Designing an antibody against an arginine-rich helical site

At the centre of this site is an arginine on a helix of the target, positively charged and within reach of both antibody chains. Around it lie a second arginine, a tyrosine, and a greasy patch of leucines and a valine. The target is an anti-sigma factor antagonist from Streptosporangiaceae, one of a bacterial protein family that helps free sigma factors by engaging their inhibitors. Everything here is computed, not measured: both the structures and the verdicts on binding come from a model.

Target sequence: MTSQRQHLPVLAVSATLRDGVSIIHVAGELDLATAPTLRRHLRAATLPSAPPVLIVDVREVSFCDSVGLSELVLALHRSQTGGQRPMLSGQHRSLERPLYRTGLHNAFERHASCDAALRQVGVEAD

Starting antibody, heavy and light variable domains: VH: EVQLQQSGAELVRPGALVKLSCKASGFTIINTFIHWVKQRPEQGLEWIGWILPLLDRTIYDPRFRGKASITADTSSNTAYLQLSSLTSEDAAVYYCATGLDLIHDVLDYWGQGTTLTVSA VL: DIQMTQSPSSLFASLGGKVTITCKASQDIFNYLAWFQHKPGKGPRLLIHYANELQPGIPSRFSGSGSGRDYSFSISNLEPEDIATYYCLQTNPQDTFGGGTKLEIK

This is the structural model for those sequences.
Amino acid sequence: MTSQRQHLPVLAVSATLRDGVSIIHVAGELDLATAPTLRRHLRAATLPSAPPVLIVDVREVSFCDSVGLSELVLALHRSQTGGQRPMLSGQHRSLERPLYRTGLHNAFERHASCDAALRQVGVEAD
Amino acid sequence: EVQLQQSGAELVRPGALVKLSCKASGFTIINTFIHWVKQRPEQGLEWIGWILPLLDRTIYDPRFRGKASITADTSSNTAYLQLSSLTSEDAAVYYCATGLDLIHDVLDYWGQGTTLTVSA
Amino acid sequence: DIQMTQSPSSLFASLGGKVTITCKASQDIFNYLAWFQHKPGKGPRLLIHYANELQPGIPSRFSGSGSGRDYSFSISNLEPEDIATYYCLQTNPQDTFGGGTKLEIK
């Protein structure tokens, strides 16, 4: 171990592209300090040139306050209104009620895992 | 200091339209639910609906669809309740309320209320 | 649509006594229930949220309990300032008030 490491990011966001699917993996804390990083990735994933299916995988989110939730709900809303098929995978129990209260619970698909979401859209190796 | 300042009392005629305001200070409304509640002495409190300005999304109790329209202006940090085709049943005190954020929306902040009187 | 049945509609009680008010939901509301005090000429005041969590500054003689569809609210050691109408509110996800309970103290 080395104690001289720079401060590690409290949020990690990565993107994976599949045939017609954009997967945004989110890990760590969603709050005022980390919202700009998440916003940048989600904005890119909802561009007109983006794949028609968007999966936001939140399985590894450890903390989310109202600012962090705002970024998620805004991106899912933008995805839906922009004609994509938005999906949320790995939803924590702590996020279930706030998402339900925004009235977006029927605006996007929810799946237990990213693999389940991919199966729903029929991603196959040809 | 968190405050919801509502517009003054209104006296209106049947069939008219009125727009009530709720100006927030001490927080920004964009990431909050702003609720409207009707209070009549014999009927108690009735929830009308909320607006989430972030998404420009509104939800109404079915009894108020077609009667109430909730809007917000984030530049003035103000929410509005518009009531149409007024009748004596609409005479009431109207409150705005909020819980300040999306996660812990428990309606712990209330405006002072606006009295609406509908003359026969 | 979730319906809330609040009982009783009115209560008479003595100073120093205890009262209990109930609310029953038409379906499970998962403890997303609040209790409000409303006095004439003032806005409602939140007393309890999440069925049993007392708001800061509210005296411990106010309490809430329950789960599922069935919830209760109690005031012990009644004081004159407790004269008010009390409401439950469910918030899952649309809000629905109970019919209210008018408390009078002799």

Numbering runs sequentially along each chain. The central arginine is the target's Arg101. In the starting design, heavy Asp105 and light Asp95 both form salt bridges with it, while heavy Leu55 and Ile103 cover greasy parts of the site. Each design below is compared with the parent, meaning the best design so far.

1. The first design carries four mutations: heavy D101E, L102I and D105E, and light T91D. In the parent, heavy Asp101 packs on target Ser66, Leu102 packs on Leu69 and Ser70 and makes a backbone hydrogen bond to Ser66, and Asp105 pairs with Arg101. Light Thr91 hydrogen-bonds to Arg97 and Arg101. All told, the D101E/L102I/D105E/T91D variant is predicted to bind the target more weakly, so the parent stays. Light Asp91 gains a salt bridge with Arg97 and Glu105 keeps its own with Arg101, but Glu101 nearly loses Ser66 and Ile102 no longer packs on Ser70. Those losses may outweigh the added charge pairing, though the four mutations cannot be separated.

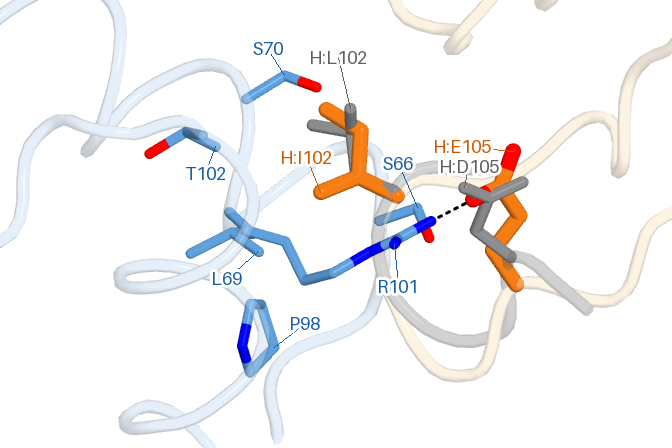
Close-up of heavy L102I and D105E near target Ser66, Leu69, Ser70, Pro98, Arg101 and Thr102, with the old side chains gray, the new ones orange and the target's residues blue. In every panel, a dashed line is a polar contact in that particular model; the text goes by what most predictions agree on, which may be fewer bonds.

2. Light Tyr32, in CDR-L1, packs its ring on target Arg97. The mutation is light Y32F, which keeps the ring and removes the hydroxyl. Under Y32F, the predicted affinity of this binder moves sharply downward, and the parent is kept. Phe32 still packs on Arg97, and heavy Trp50 even gains contact with Arg101. The contacts therefore don't explain the drop; the lost polar hydroxyl is the only chemical difference on offer.

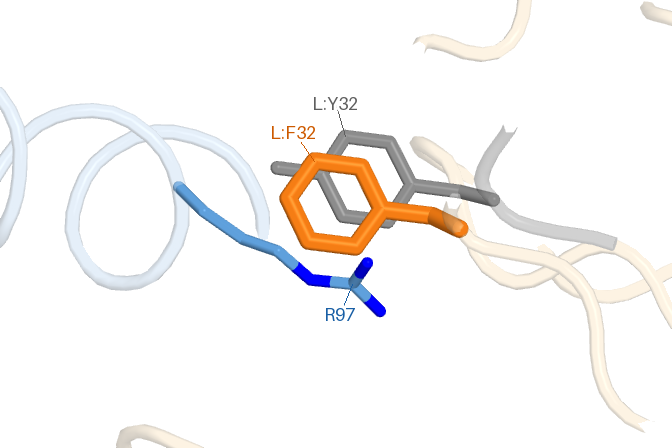
Close-up of light Y32F beside target Arg97.

3. Heavy Asp105, in CDR-H3, forms a salt bridge with target Arg101. The mutation is heavy D105V, an uncharged side chain in place of an acid. D105V / the target: strongly unfavorable, by prediction, and the parent stands. The model finds no reliable placement for this variant, so there are no new contacts to read. The likely reason is that valine cannot answer the arginine's positive charge.

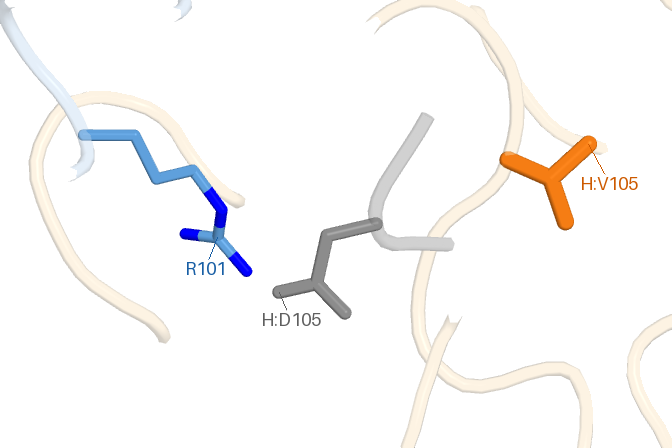
Close-up of heavy D105V, laid onto the earlier design's pose, with target Arg101.

4. Heavy Arg57, in CDR-H2, reaches the edge of the site, where its side chain hydrogen-bonds to the backbone of target Thr102 and packs on Gly103. The mutation is heavy R57G, which removes the side chain altogether. Variant R57G is annotated as affinity-enhancing in the model, and it becomes the new parent. Gly57 makes no steady contact with the target, so the contacts give no reason for the gain. They do suggest that the arginine's hydrogen bond was not essential.

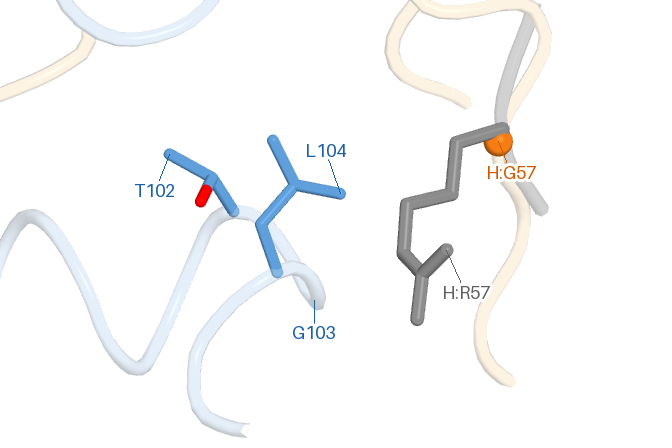
Close-up of heavy R57G near target Thr102, Gly103 and Leu104.

5. Heavy Leu102, in CDR-H3, packs on target Leu69 and Ser70 while its backbone hydrogen-bonds to Ser66. The mutation is heavy L102N, similar in size but polar. All told, the L102N variant is predicted to bind the target far more weakly, and the parent remains. Its pose is too uncertain to interpret. Asparagine is probably a poor substitute for a greasy side chain against Leu69.

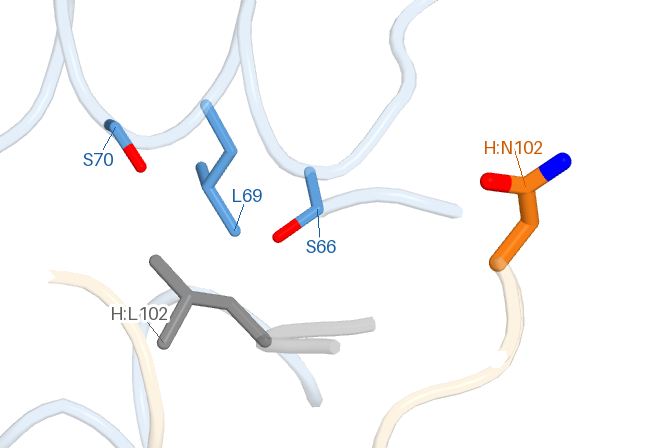
Close-up of heavy L102N, laid onto the earlier design's pose, with target Ser66, Leu69 and Ser70.

6. Heavy Asp101 packs on target Ser66. The mutation is heavy D101S, which is smaller and carries no charge. Under D101S, the predicted affinity of this binder falls a long way, and the parent is retained. Ser101 hardly reaches Ser66, heavy Ile103 also loses that residue, and heavy Leu52 lets go of Thr102; light Asn92 picks up Tyr100. The smaller side chain probably leaves the loop less well held against the target.

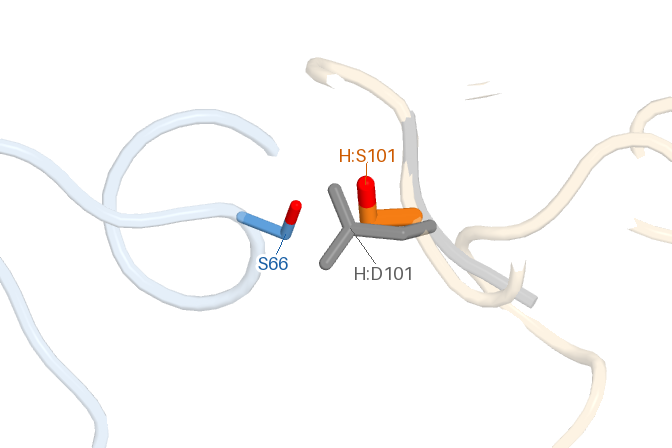
Close-up of heavy D101S beside target Ser66.

7. Four mutations arrive together: heavy N31D, F33A and L55F, and light Y32S. In the parent, heavy Asn31 only grazes target Ser66 and Ser70, Phe33 packs on Arg101 and Thr102, Leu55 packs on Leu74, His77 and Leu104, and light Tyr32 packs on Arg97. N31D/F33A/L55F/Y32S / the target: strongly unfavorable, again by prediction, so the parent carries on. No trustworthy pose emerges. Two aromatic rings are lost from the arginine contacts, which may contribute, but the mutations cannot be judged one by one.

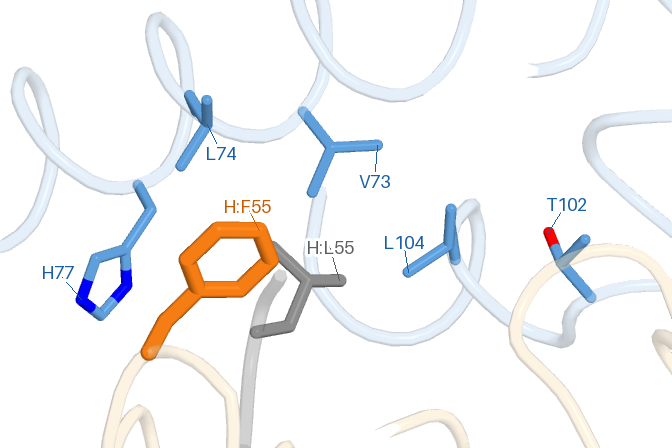
Close-up of heavy L55F near target Val73, Leu74, His77, Thr102 and Leu104.

8. This design pairs heavy L55A with heavy D101E. Leu55 packs on target Leu74, His77 and Leu104, and Asp101 packs on Ser66. Variant L55A/D101E is annotated as strongly affinity-lowering by the model, and the parent is unchanged. The model cannot place the variant with confidence. Alanine offers much less greasy surface than leucine, a plausible part of the loss, although D101E may share in it.

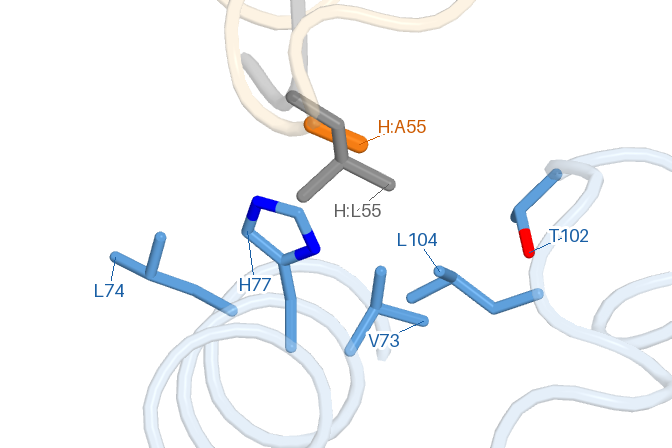
Close-up of heavy L55A, laid onto the earlier design's pose, with target Val73, Leu74, His77, Thr102 and Leu104.

9. Here the mutations are heavy F33L and L102S with light Y32F and T91I. Phe33 packs on target Arg101 and Thr102; Leu102 covers Leu69 and Ser70 and bonds to Ser66 through its backbone; light Tyr32 packs on Arg97; and light Thr91 hydrogen-bonds to Arg97 and Arg101. All told, the F33L/L102S/Y32F/T91I variant is expected to bind the target much more weakly, and the parent stays. Its pose is again unreliable. Serine gives up most of leucine's greasy surface and isoleucine cannot offer threonine's hydroxyl, but the share of each mutation is unknown.

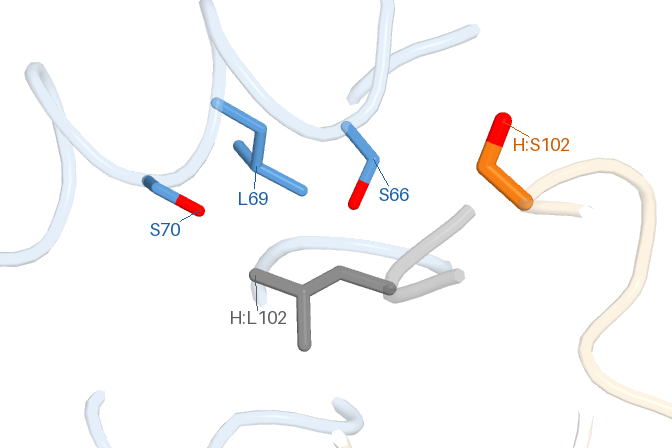
Close-up of heavy L102S, laid onto the earlier design's pose, with target Ser66, Leu69 and Ser70.

10. Heavy F33L now stands alone. Phe33, in CDR-H1, packs on target Arg101 and Thr102. Under F33L, the predicted affinity of this binder moves downward, and the parent holds. Leu33 keeps Thr102 but loses Arg101. Heavy Leu52, Leu55 and Leu102 each lose a contact too, despite new hydrogen bonds from heavy Asn31 to Ser66 and light Asn92 to Arg97. An aromatic ring probably suits the arginine better than leucine does.

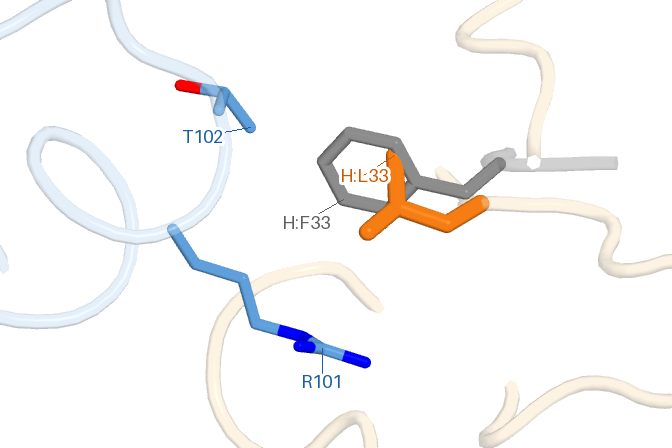
Close-up of heavy F33L near target Arg101 and Thr102.

11. Two greasy residues change together: heavy L55I and I103F. Leu55 packs on target Leu74, His77 and Leu104, while Ile103, in CDR-H3, packs on Asp65, Ser66, Leu69 and Pro98. L55I/I103F / the target: favorable, by prediction, and this pair becomes the new parent. Ile55 keeps all three of its contacts. Phe103 keeps its four and adds Cys64 and Leu95, and heavy Leu54 gains Val73. The larger ring likely fills more of the greasy pocket, though the pair was not split.

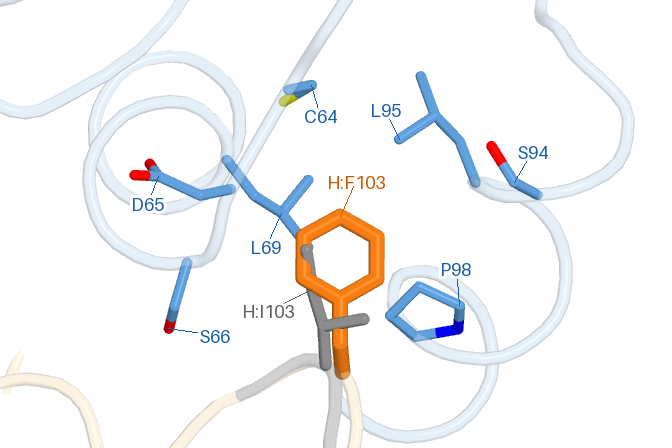
Close-up of heavy I103F near target Cys64, Asp65, Ser66, Leu69, Ser94, Leu95 and Pro98.

12. The next four are heavy F33H and L54M with light Y32D and T91Y. In the parent, Phe33 packs on target Arg101 and Thr102, Leu54 on Ser70, Val73 and Leu74, and light Tyr32 on Arg97, while light Thr91 hydrogen-bonds to Arg97 and Arg101. Variant F33H/L54M/Y32D/T91Y is annotated as strongly affinity-lowering, a modelled result, and the parent is kept. His33 bonds to the Arg101 backbone, Met54 keeps its contacts and Asp32 gains a salt bridge with Arg97. Tyr91, however, loses its hydrogen bonds to Arg97. That loss may matter, but the contacts don't settle which mutation is to blame.

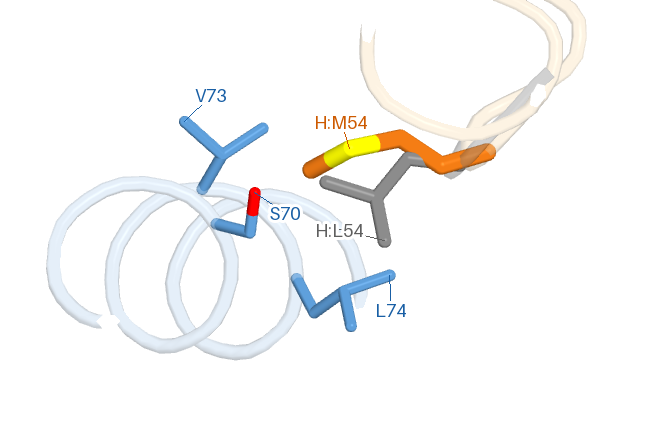
Close-up of heavy L54M near target Ser70, Val73 and Leu74.

13. This design joins heavy F33H and G57K to light N92G and P93S. Phe33 packs on target Arg101 and Thr102, Gly57 has no steady contact, light Asn92 scarcely meets Tyr100, and light Pro93 packs on Tyr100 with a backbone hydrogen bond to Arg101. All told, the F33H/G57K/N92G/P93S variant is predicted to bind the target more strongly, and it becomes the new parent. His33 hydrogen-bonds to the Arg101 backbone and still packs on that residue, Lys57 packs on Gly103, and the backbones of Gly92 and Ser93 bond to Arg101 and Tyr100. Histidine, being both aromatic and polar, may suit this spot, but the gain belongs to the group.

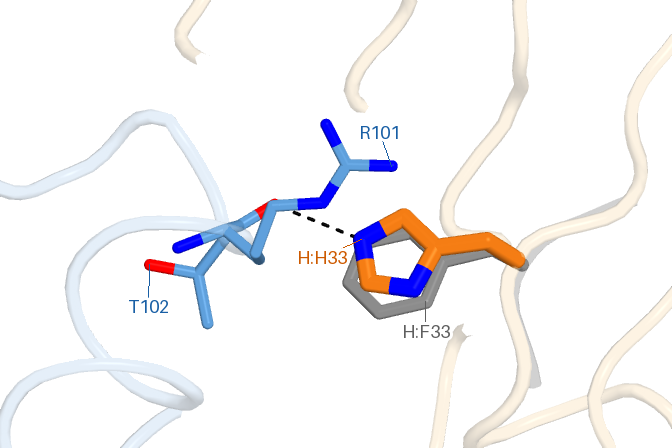
Close-up of heavy F33H near target Arg101 and Thr102.

14. Heavy Asn31, in CDR-H1, now hydrogen-bonds to target Ser66 and Ser70. The mutation is heavy N31L, which swaps a polar side chain for a greasy one. Under N31L, the predicted affinity of this binder hardly moves, and the parent remains in place. Leu31 gives up the hydrogen bonds and packs on Val67 instead. The greasy contact probably makes up for the polar ones.

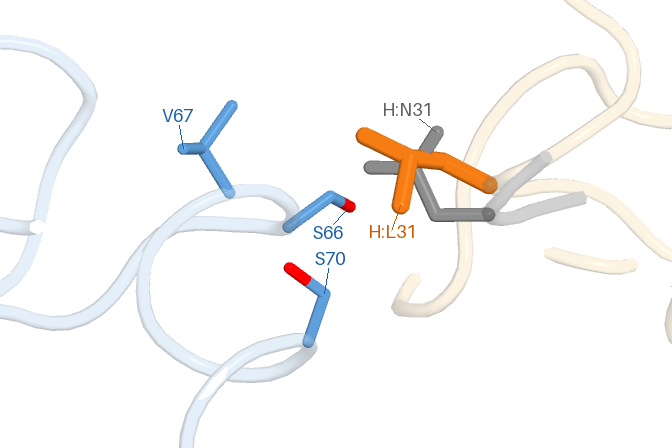
Close-up of heavy N31L near target Ser66, Val67 and Ser70.

15. The last design combines heavy N31R and L102M. Asn31 hydrogen-bonds to target Ser66 and Ser70; Leu102 packs on Leu69 and Ser70 and bonds to Ser66 through its backbone. N31R/L102M / the target: about no effect, by prediction, so the parent is not replaced. Arg31 packs on Val67 and Ser70, and Met102 keeps its packing but not the backbone bond. Methionine is also greasy, which may be why position 102 tolerates it here.

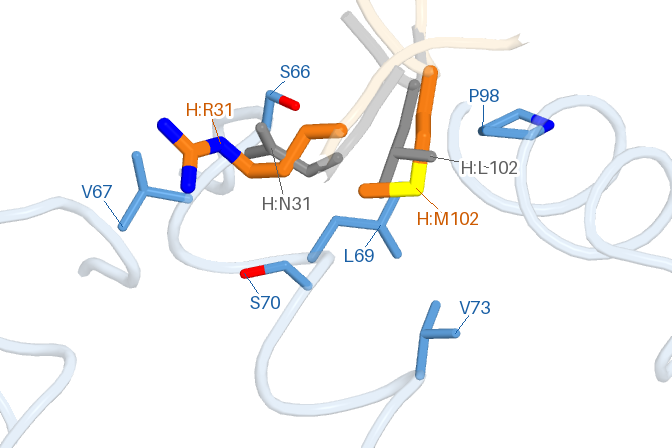
Close-up of heavy L102M and N31R near target Ser66, Val67, Leu69, Ser70, Val73 and Pro98.

The best design overall is therefore the one from the thirteenth trial. It differs from the start by heavy F33H, L55I, R57K and I103F and light N92G and P93S, and is predicted to bind far more strongly.

Final antibody, heavy and light variable domains: VH: EVQLQQSGAELVRPGALVKLSCKASGFTIINTHIHWVKQRPEQGLEWIGWILPLIDKTIYDPRFRGKASITADTSSNTAYLQLSSLTSEDAAVYYCATGLDLFHDVLDYWGQGTTLTVSA VL: DIQMTQSPSSLFASLGGKVTITCKASQDIFNYLAWFQHKPGKGPRLLIHYANELQPGIPSRFSGSGSGRDYSFSISNLEPEDIATYYCLQTGSQDTFGGGTKLEIK

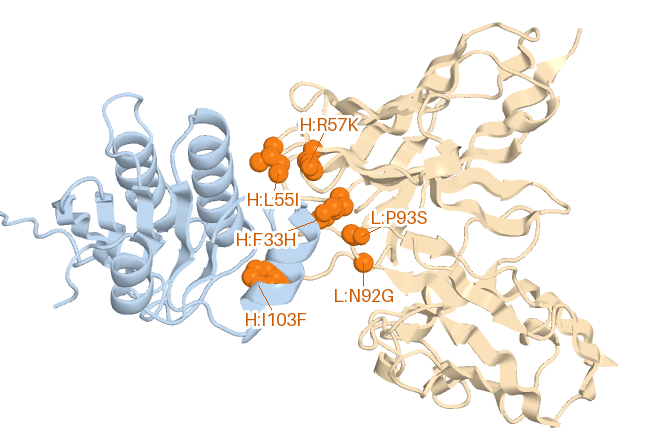
The whole final complex, target pale blue and binder pale orange, with the side chains that differ from the start shown as orange spheres.

What this target wants, as the predictions have it, is acid for its arginine and grease for its leucines. Heavy Asp105 should stay acidic opposite Arg101; valine there is strongly disfavored. Light Asp95 makes a similar salt bridge but was never varied. Heavy 101 favors aspartate: serine fares badly alone, and glutamate appears only in losing groups.

Heavy 102 wants a greasy side chain against Leu69, with leucine the safest choice and asparagine one to avoid. Heavy 55 seems to favor leucine or isoleucine, and heavy 103 a large ring, though the evidence for both comes from combined mutations. At heavy 33 an aromatic ring is favored over leucine; histidine appears in both a winning and a losing group.

On the light chain, keep Tyr32, since even phenylalanine costs much predicted affinity. Keep Thr91 too, more tentatively, because its replacements were tried only in losing groups. Heavy 31 looks forgiving of leucine, and perhaps of arginine, while heavy 57 accepts glycine and, within a winning group, lysine.